# Mutating a nanobody against the flagellar protein FliT

The target is the flagellar protein FliT from Psychromonas, or possibly one domain of it.

Target sequence: MRDNALQQSYIKQVKLLTGGLQRATEHEDLDQISKYEAVIEKLLTDLAGKEIPPALRLALSKLKVQHEQTSEIITEKLNDVKSALVNLNKSKKRMGAYSQSSITNIIVKA

Starting nanobody, numbered sequentially along the chain: QVQLVESGGGLVQPGRSLRLSCAASGYDFSNYRMAWYRQAPGKQRELVASIIGESYIKYADSVKGRFTISRDNGKNTVYLQMNSLKPEDTAVYYCNVRRHNYWGQGTQVTVSS

Modelled complex:
Amino acid sequence: MRDNALQQSYIKQVKLLTGGLQRATEHEDLDQISKYEAVIEKLLTDLAGKEIPPALRLALSKLKVQHEQTSEIITEKLNDVKSALVNLNKSKKRMGAYSQSSITNIIVKA
Amino acid sequence: QVQLVESGGGLVQPGRSLRLSCAASGYDFSNYRMAWYRQAPGKQRELVASIIGESYIKYADSVKGRFTISRDNGKNTVYLQMNSLKPEDTAVYYCNVRRHNYWGQGTQVTVSS
């Protein structure tokens, strides 16, 4: 990365992605999170093999921190869904559990 | 070796406050979920509060407005500020990190006249 204008363009893009991912994470908006992750993946691919200047490295490190926190939020949300389905299966077990076996098979984490 | 050490529990009168601390060592948990759970005698352990990073915070309905979770990543420590304590808050309070399912030893909180 040799061009100061190009470097500043990447820094601006990384900061926008970080803020966008942060907002999507705050709303637990899984669709938006997935869209930002796809854009981030493309950006990281474009930067692969290039020498990263210190200012861009700092911006990327902040994006990485946000991405790690986003991953933790996704895990928590998945665990909440699993717990809700388990509780639902317990209630339906008293009234007829045939369809609950199918639901239980779907939610069991491999 | 990861260790979680809770402190700050005790015996207090209703309406008073306590501040629990959970000091983590052996790993940096700054970006990971840390949580406070509690277990009263004869009851199941229940989530009280959780925090991811410094911003993503959840509370059990029974403690909202009275308890505040926070963290100091420089000290690798999570806090639970417990205000307006009630007898039903009496329990052993445990610190937890979901990643690798680490738990502390617990600290007793007793709220009684």
């Amino acid at each position: 990365m040799r061009d100061n204008a190009l470097q500043q363009s990447y820094i601006k893009q990384v900061k926008l992605l970080t803020g966008g991912l942060q907002r999507a994470t705050e709303h637990e908006d899984l669709d938006q999170i997935s869209k930002y992750e796809a854009v981030i993946e493309k950006l990281l691919t474009d930067l692969a093999g290039k020498e990263i200047p210190p200012a861009l490295r700092l911006a990327l490190s902040k994006l990485k921190v946000q991405h790690e926190q986003t991953s933790e939020i996704i895990t928590e949300k998945l665990n909440d869904v699993k717990s809700a389905l388990v509780n639902l299966n317990k209630s339906k077990k008293r009234m007829g559990a045939y369809s609950q076996s199918s639901i239980t098979n779907i939610i069991v984490k491999a | 070796q990861v260790q979680l050490v809770e402190s700050g529990g005790g015996l207090v009168q209703p309406g008073r406050s306590l501040r629990l601390s959970c000091a983590a060592s052996g790993y940096d948990f700054s970006n990971y979920r840390m949580a406070w759970y509690r277990q009263a005698p004869g009851k199941q352990r229940e989530l009280v509060a959780s925090i991811i990073g410094e911003s993503y915070i959840k509370y059990a309905d029974s403690v909202k407005g009275r308890f505040t979770i926070s963290r100091d990543n420089g000290k690798n420590t999570v806090y639970l500020q417990m205000n307006s304590l009630k007898p039903e808050d009496t329990a052993v309070y445990y610190c937890n990190v979901r990643r690798h399912n680490y738990w502390g030893q617990g600290t007793q909180v007793t709220v009684s006249s």

Every structure and binding outcome described here came from computation, and none was measured in an experiment.

## S55H, Y56F and R98K

In the nanobody's CDR2, S55 had no steady contact, while Y56 lay against the target's T25, E26 and I73. R98 in CDR3 made a salt bridge and a backbone hydrogen bond with target E72 and packed against T75 and E76.

Together the mutations were predicted to impair binding, so the starting design remained the incumbent, the best design so far. The variant had no reliable pose, which left the cause unclear.

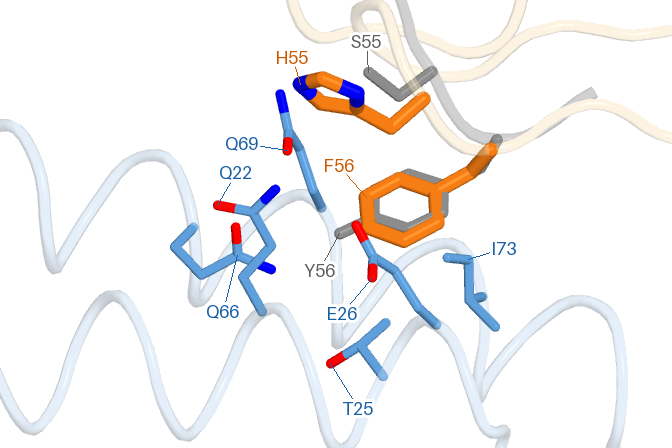
Y56F and S55H near target Q22, T25, E26 and I73, with old side chains in gray, new ones in orange and target residues in blue. Dashes in these pictures mark polar contacts in a single prediction; some don't hold up in repeat predictions, and the text doesn't count them.

## S50V, G53A and Y56F

This variant enlarged CDR2 residues S50 and G53, which only grazed target E76 and Q69 respectively. It also removed the hydroxyl from Y56, the ring against T25, E26 and I73.

Binding was predicted to suffer, and the variant was dropped. No dependable pose emerged. Added bulk may have crowded the loop, but that could not be separated from Y56F.

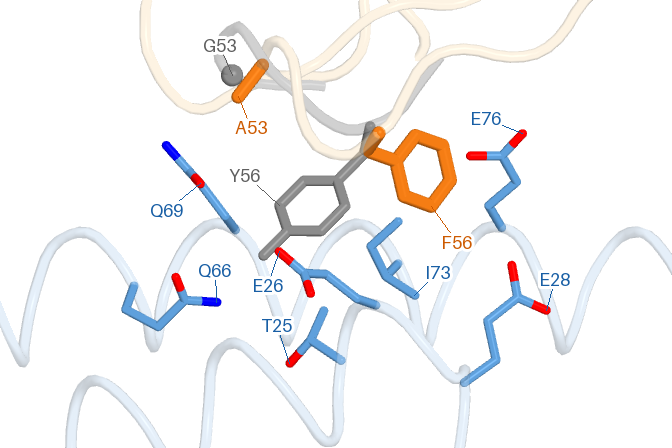
Y56F and G53A, laid onto the earlier design's pose, near target T25, E26, Q69 and I73.

## I52L

I52 in CDR2 rested on the target's Q69, E72 and I73, all in one helix.

This single mutation was predicted to improve binding, and the variant became the incumbent. L52 kept E72 and I73, and other nanobody contacts shifted. R33 gained packing on target E76 but lost its backbone hydrogen bond to E72, R98 gained a salt bridge to D80, and R99 settled against E72. Leucine branches farther from the backbone than isoleucine, which may have let the loops sit better on the helix.

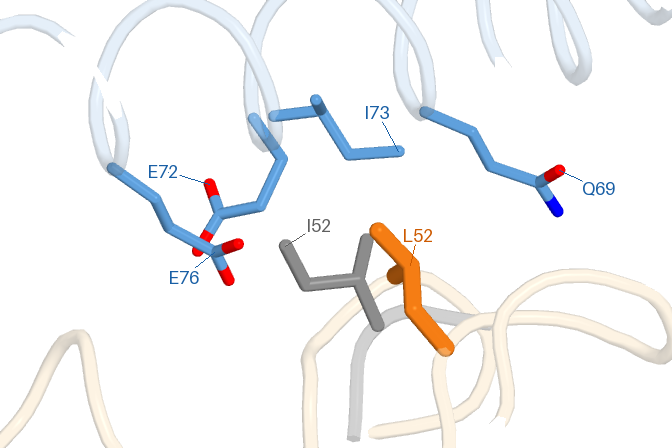
I52L beside target Q69, E72, I73 and E76.

## N31Y, Y56H and R98N

N31 in CDR1 hydrogen-bonded to target E68. Y56 now packed on T25, E26, Q69 and I73 and hydrogen-bonded to Q66 and the Q22 backbone, while R98 formed salt bridges with E76 and D80.

The prediction was impaired binding, and the incumbent stayed. The variant could not be placed with confidence. Removing a positive charge beside acidic residues was one plausible cost.

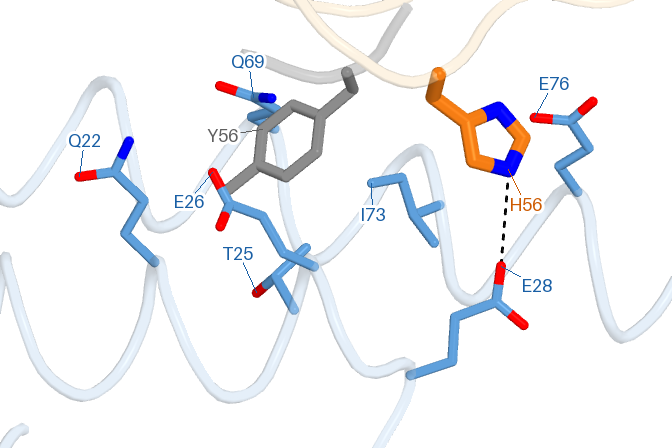
Y56H near target Q22, T25, E26, Q69 and I73.

## N31F, Y56N and R98L

The same positions changed again: N31 at target E68, Y56 across T25, E26 and I73, and R98 at E76 and D80.

These mutations were predicted to impair binding severely and were discarded. No trustworthy pose was found. Phenylalanine and leucine cannot hydrogen-bond to carboxylates, and asparagine covers less surface than a ring, so any of the three could have contributed.

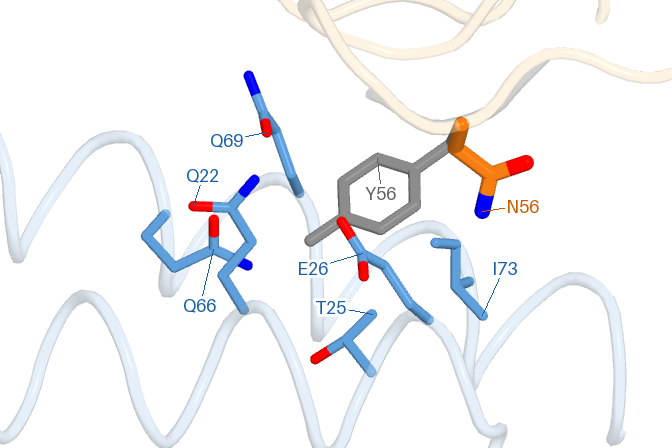
Y56N, laid onto the earlier design's pose, near target T25, E26, Q66 and I73.

## S55G and Y56F

In the incumbent, S55 hydrogen-bonded to target Q22, and Y56 did so to Q66 and the Q22 backbone. Both mutations removed a hydroxyl.

The pair was predicted to impair binding and was not kept. Its pose was uncertain, but stripping both polar groups may have left this end of CDR2 poorly anchored.

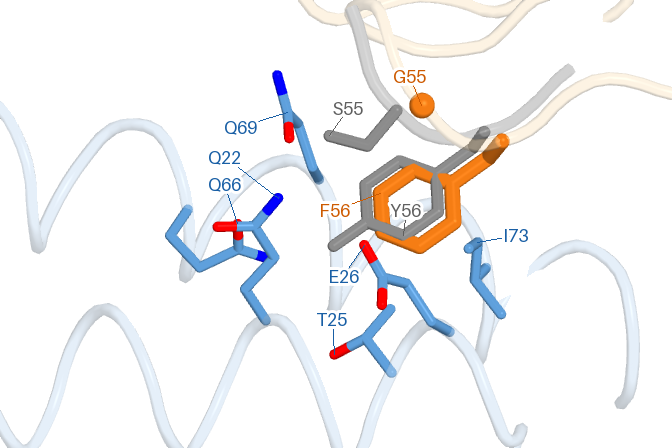
Y56F and S55G near target Q22, T25, E26 and Q66.

## Y32K, S55H, Y56F and R99N

Y32 in CDR1 only brushed target E72, with which R99 in CDR3 formed a salt bridge. S55 and Y56 held their hydrogen bonds around Q22 and Q66.

The combination was predicted to improve binding, and all four mutations were carried forward. K32 took over the salt bridge to target E72. N99 hydrogen-bonded to N79 and to the side chain and backbone of E72, and packed on T75 and E76. H55 both bonded to and lay against Q22, while F56 retained T25, E26 and I73.

S55H and Y56F had appeared together in a losing variant, so context mattered. The new arrangement around E72 may have been the difference, though no mutation was isolated.

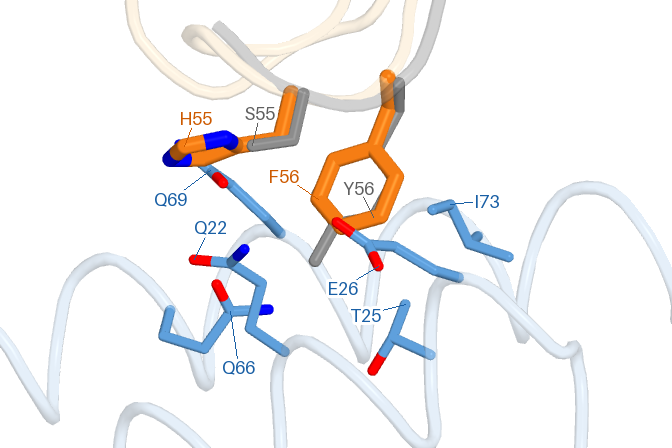
Y56F and S55H beside target Q22, T25, E26 and I73.

## N31D, R33N and L52Y

N31 hydrogen-bonded to target E68 and Q69. Nearby in CDR1, R33 made a salt bridge with E76 and a backbone hydrogen bond to E72, and L52 packed on Q69, E72 and I73.

A large impairment of binding was predicted, and the incumbent stood. There was no convincing pose. Aspartate could have repelled E68, the bridge to E76 was forfeited, and tyrosine may have been too large for the leucine's place.

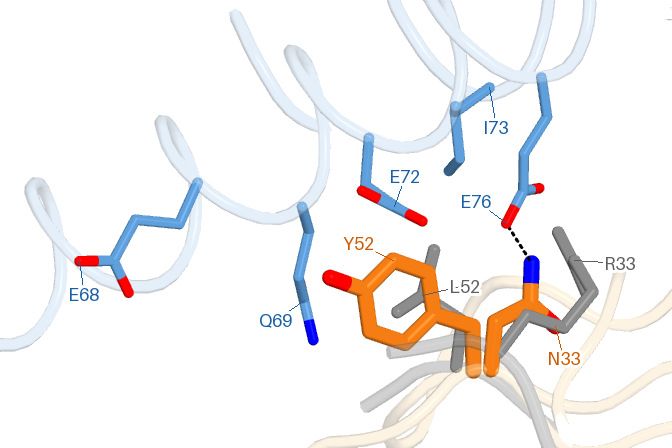
L52Y and R33N near target Q69, E72, I73 and E76.

## K32G, H55S, F56Y and N99R

This variant removed the K32 side chain from target E72. It also restored the starting residues in place of H55 at Q22, F56 at T25, E26 and I73, and N99 along E72 to N79.

It was predicted to impair binding and was set aside. G32 had no steady contact, and S55 scarcely reached Q22. Y56 regained its hydrogen bond to Q66, and R99 bridged to E72 but missed T75, E76 and N79. Those recovered contacts apparently did not repay the losses.

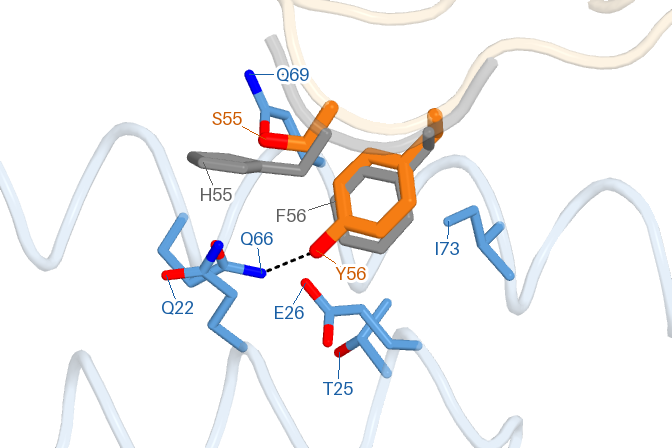
F56Y and H55S beside target Q22, T25, E26, Q66 and I73.

## N31T and R98A

N31 hydrogen-bonded to target E68 and Q69, and R98 paired with E76 and D80.

Shortening both was predicted to impair binding greatly, so neither mutation was kept. T31 merely packed on E68, A98 made no lasting contact, and the neighboring N99 lost its hold on E72. Both positions probably needed enough reach to form polar bonds, although their separate costs were unknown.

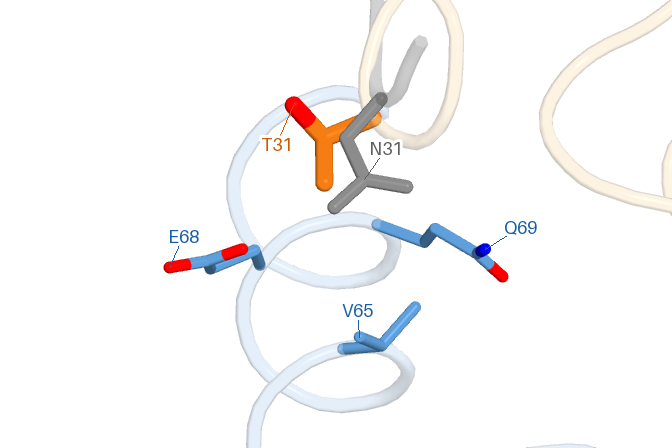
N31T beside target V65, E68 and Q69.

## R33H and H100Y

R33 formed a salt bridge with target E76 and a backbone hydrogen bond to E72. H100 in CDR3 made only glancing contact with E72.

With predicted binding improved, this variant became the incumbent. H33 packed on and hydrogen-bonded to target E76, and Y100 hydrogen-bonded to E72. N31 gained a bond to the V65 backbone, while R98 lost its bridge to D80. Tyrosine's longer reach and histidine's compact fit may each have helped. A salt bridge at position 33 was evidently dispensable in this setting.

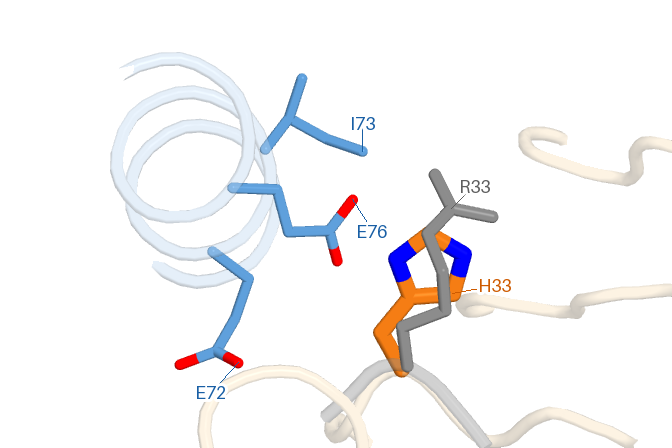
R33H beside target E72, I73 and E76.

## N31S, R98F and N99S

N31 hydrogen-bonded to target E68, Q69 and the V65 backbone. R98 bridged to E76, and N99 bonded to N79 and the E72 backbone.

The mutations were predicted to impair binding sharply and were rejected. The variant had no well-defined pose. The serines may have fallen short of the asparagines' partners, and phenylalanine offered E76 no countercharge.

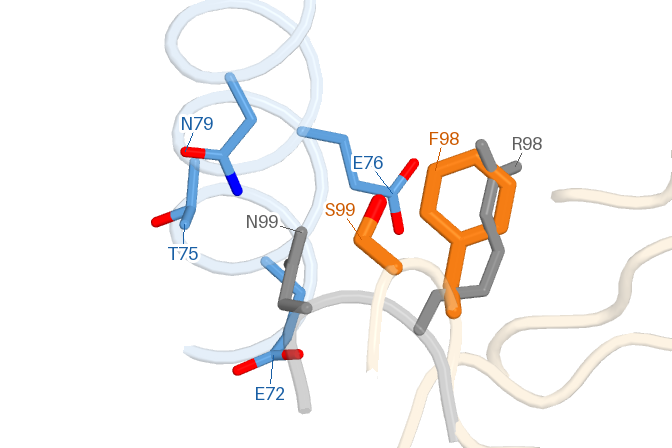
N99S and R98F, laid onto the earlier design's pose, near target E72, T75, E76 and N79.

## L52Y, K58F and R98K

L52 packed on target Q69 and I73. K58 in CDR2 formed a salt bridge with E28 in a target loop, and R98 formed one with E76.

Here too, binding was predicted to be much impaired, and the incumbent was retained. Without a credible pose, crowding at position 52 and the lost charge at 58 were only suspects. R98K preserved its charge, and its share was unknown.

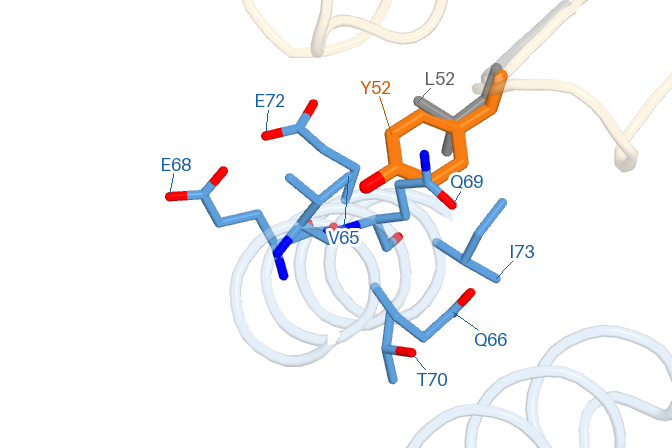
L52Y, laid onto the earlier design's pose, near target Q69, E72 and I73.

## K32Y, F56Y, N99R and Y100H

All four mutations restored starting residues. K32 and Y100 had engaged target E72, F56 had covered T25, E26, Q66 and Q69, and N99 had spanned E72 to N79.

The reversions were predicted to impair binding and were not adopted. The nanobody shifted on the target: Y32 moved to V65, Y56 to E26, E28 and I73, and R99 to E68 and E72. H100 had no steady contact, and N31 lost its earlier hydrogen bonds. This suggested that the replaced residues had jointly held the loops in register along the helix.

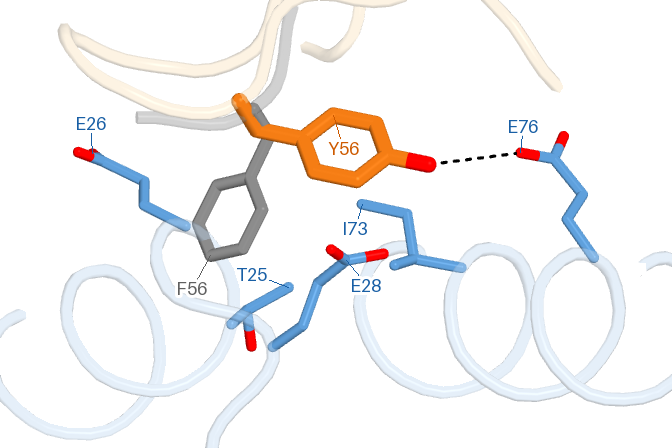
F56Y, with the old binder laid onto the new pose, near target E26, E28 and I73.

## D28N, G53N and R98K

The nanobody's D28, in CDR1, had no steady contact. G53 grazed target Q69, and R98 packed on and bridged to E76.

This set was predicted to improve binding and formed the new incumbent. N53 packed on and hydrogen-bonded to target Q69, while N31 gave up its bonds to Q69 and V65. K98 kept the interactions with E76, showing that lysine could serve there despite its presence in earlier losing variants.

N28 still made no steady contact, but removing a negative charge may have suited this acidic surface. The credit could not be divided among the mutations.

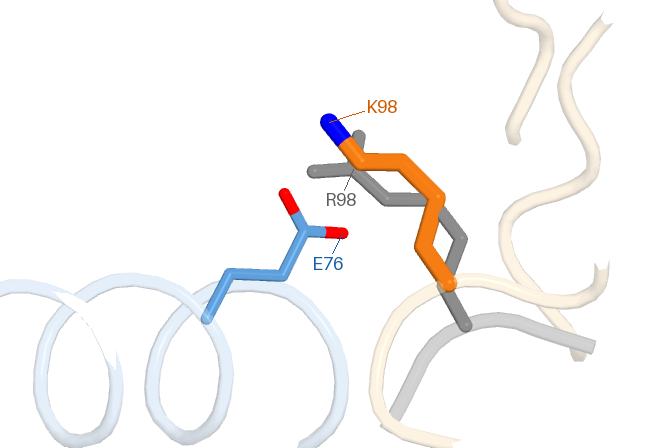
R98K beside target E76.

## L52I and N99R

L52 lay on target Q69 and I73. N99 packed on T75 and E76 and hydrogen-bonded to N79 and the backbones of E72 and E76.

Restoring these starting residues was predicted to impair binding heavily, and the incumbent held. I52 touched the same residues as leucine. R99 gained a salt bridge to target E72 but lacked the asparagine's hydrogen bonds, and Y100 lost its bond to E72. The long arginine probably fitted less well, though isoleucine had also been the poorer choice when compared alone.

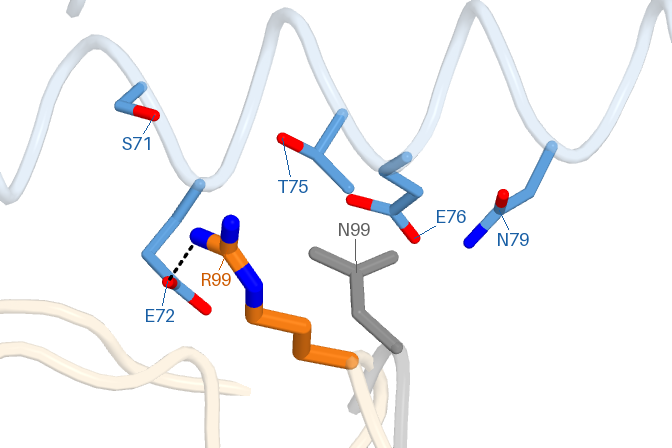
N99R beside target E72, T75, E76 and N79.

## N31K

N31 hydrogen-bonded to target E68 and packed on Q69.

This lone mutation was predicted to impair binding by a wide margin and was not kept. K31 formed a salt bridge with E68 and packed on V65 and E68, but left Q69. The contacts did not readily explain so large a penalty. The site may favor a compact amide over a long, flexible cation.

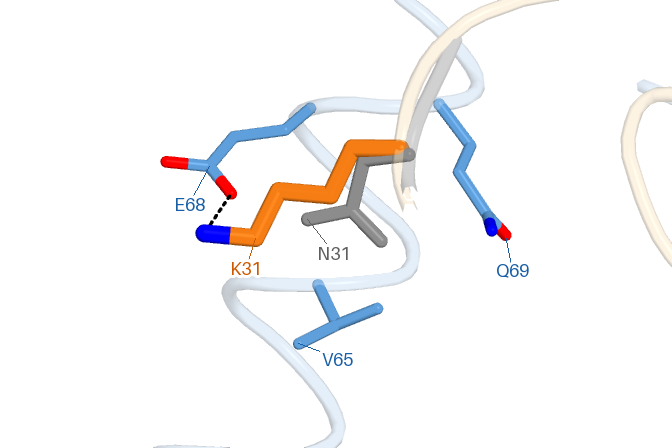
N31K beside target V65, E68 and Q69.

## The final design

The best design overall was the incumbent formed by D28N, G53N and R98K. It also carried Y32K, R33H, I52L, S55H, Y56F, R99N and H100Y. It was predicted to bind far better than the start, with moderate confidence in the modelled interface.

Final sequence: QVQLVESGGGLVQPGRSLRLSCAASGYNFSNKHMAWYRQAPGKQRELVASILNEHFIKYADSVKGRFTISRDNGKNTVYLQMNSLKPEDTAVYYCNVKNYNYWGQGTQVTVSS

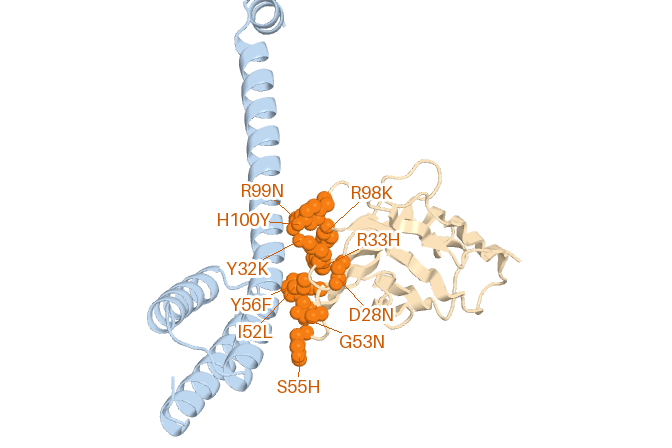
The whole final complex, with the target in pale blue, the nanobody in pale orange and side chains that differ from the start as orange spheres.

## What the target wants from a binder

The predictions favored a binder that followed the target's acidic helix from E68 to N79. Positive side chains suited binder positions 32 and 98, opposite target E72 and E76, and position 58, opposite E28. Hydrogen-bonding residues completed the fit: binder N31 at target E68, N53 at Q69, H33 at E76, Y100 at E72, and N99 at N79 and the helix backbone.

For packing, the predictions favored leucine at binder position 52, against target Q69 and I73. They also favored an aromatic ring at 56, over T25, E26 and I73, with histidine at 55 meeting Q22.

Changes to avoid, according to the predictions, included replacing N31, placing tyrosine or isoleucine at 52, removing the charge at 98 and returning arginine to 99. Only I52L and N31K were tested singly, so the other preferences rested on combinations. As N31K showed, adding a salt bridge did not guarantee better predicted binding, even on this acidic surface.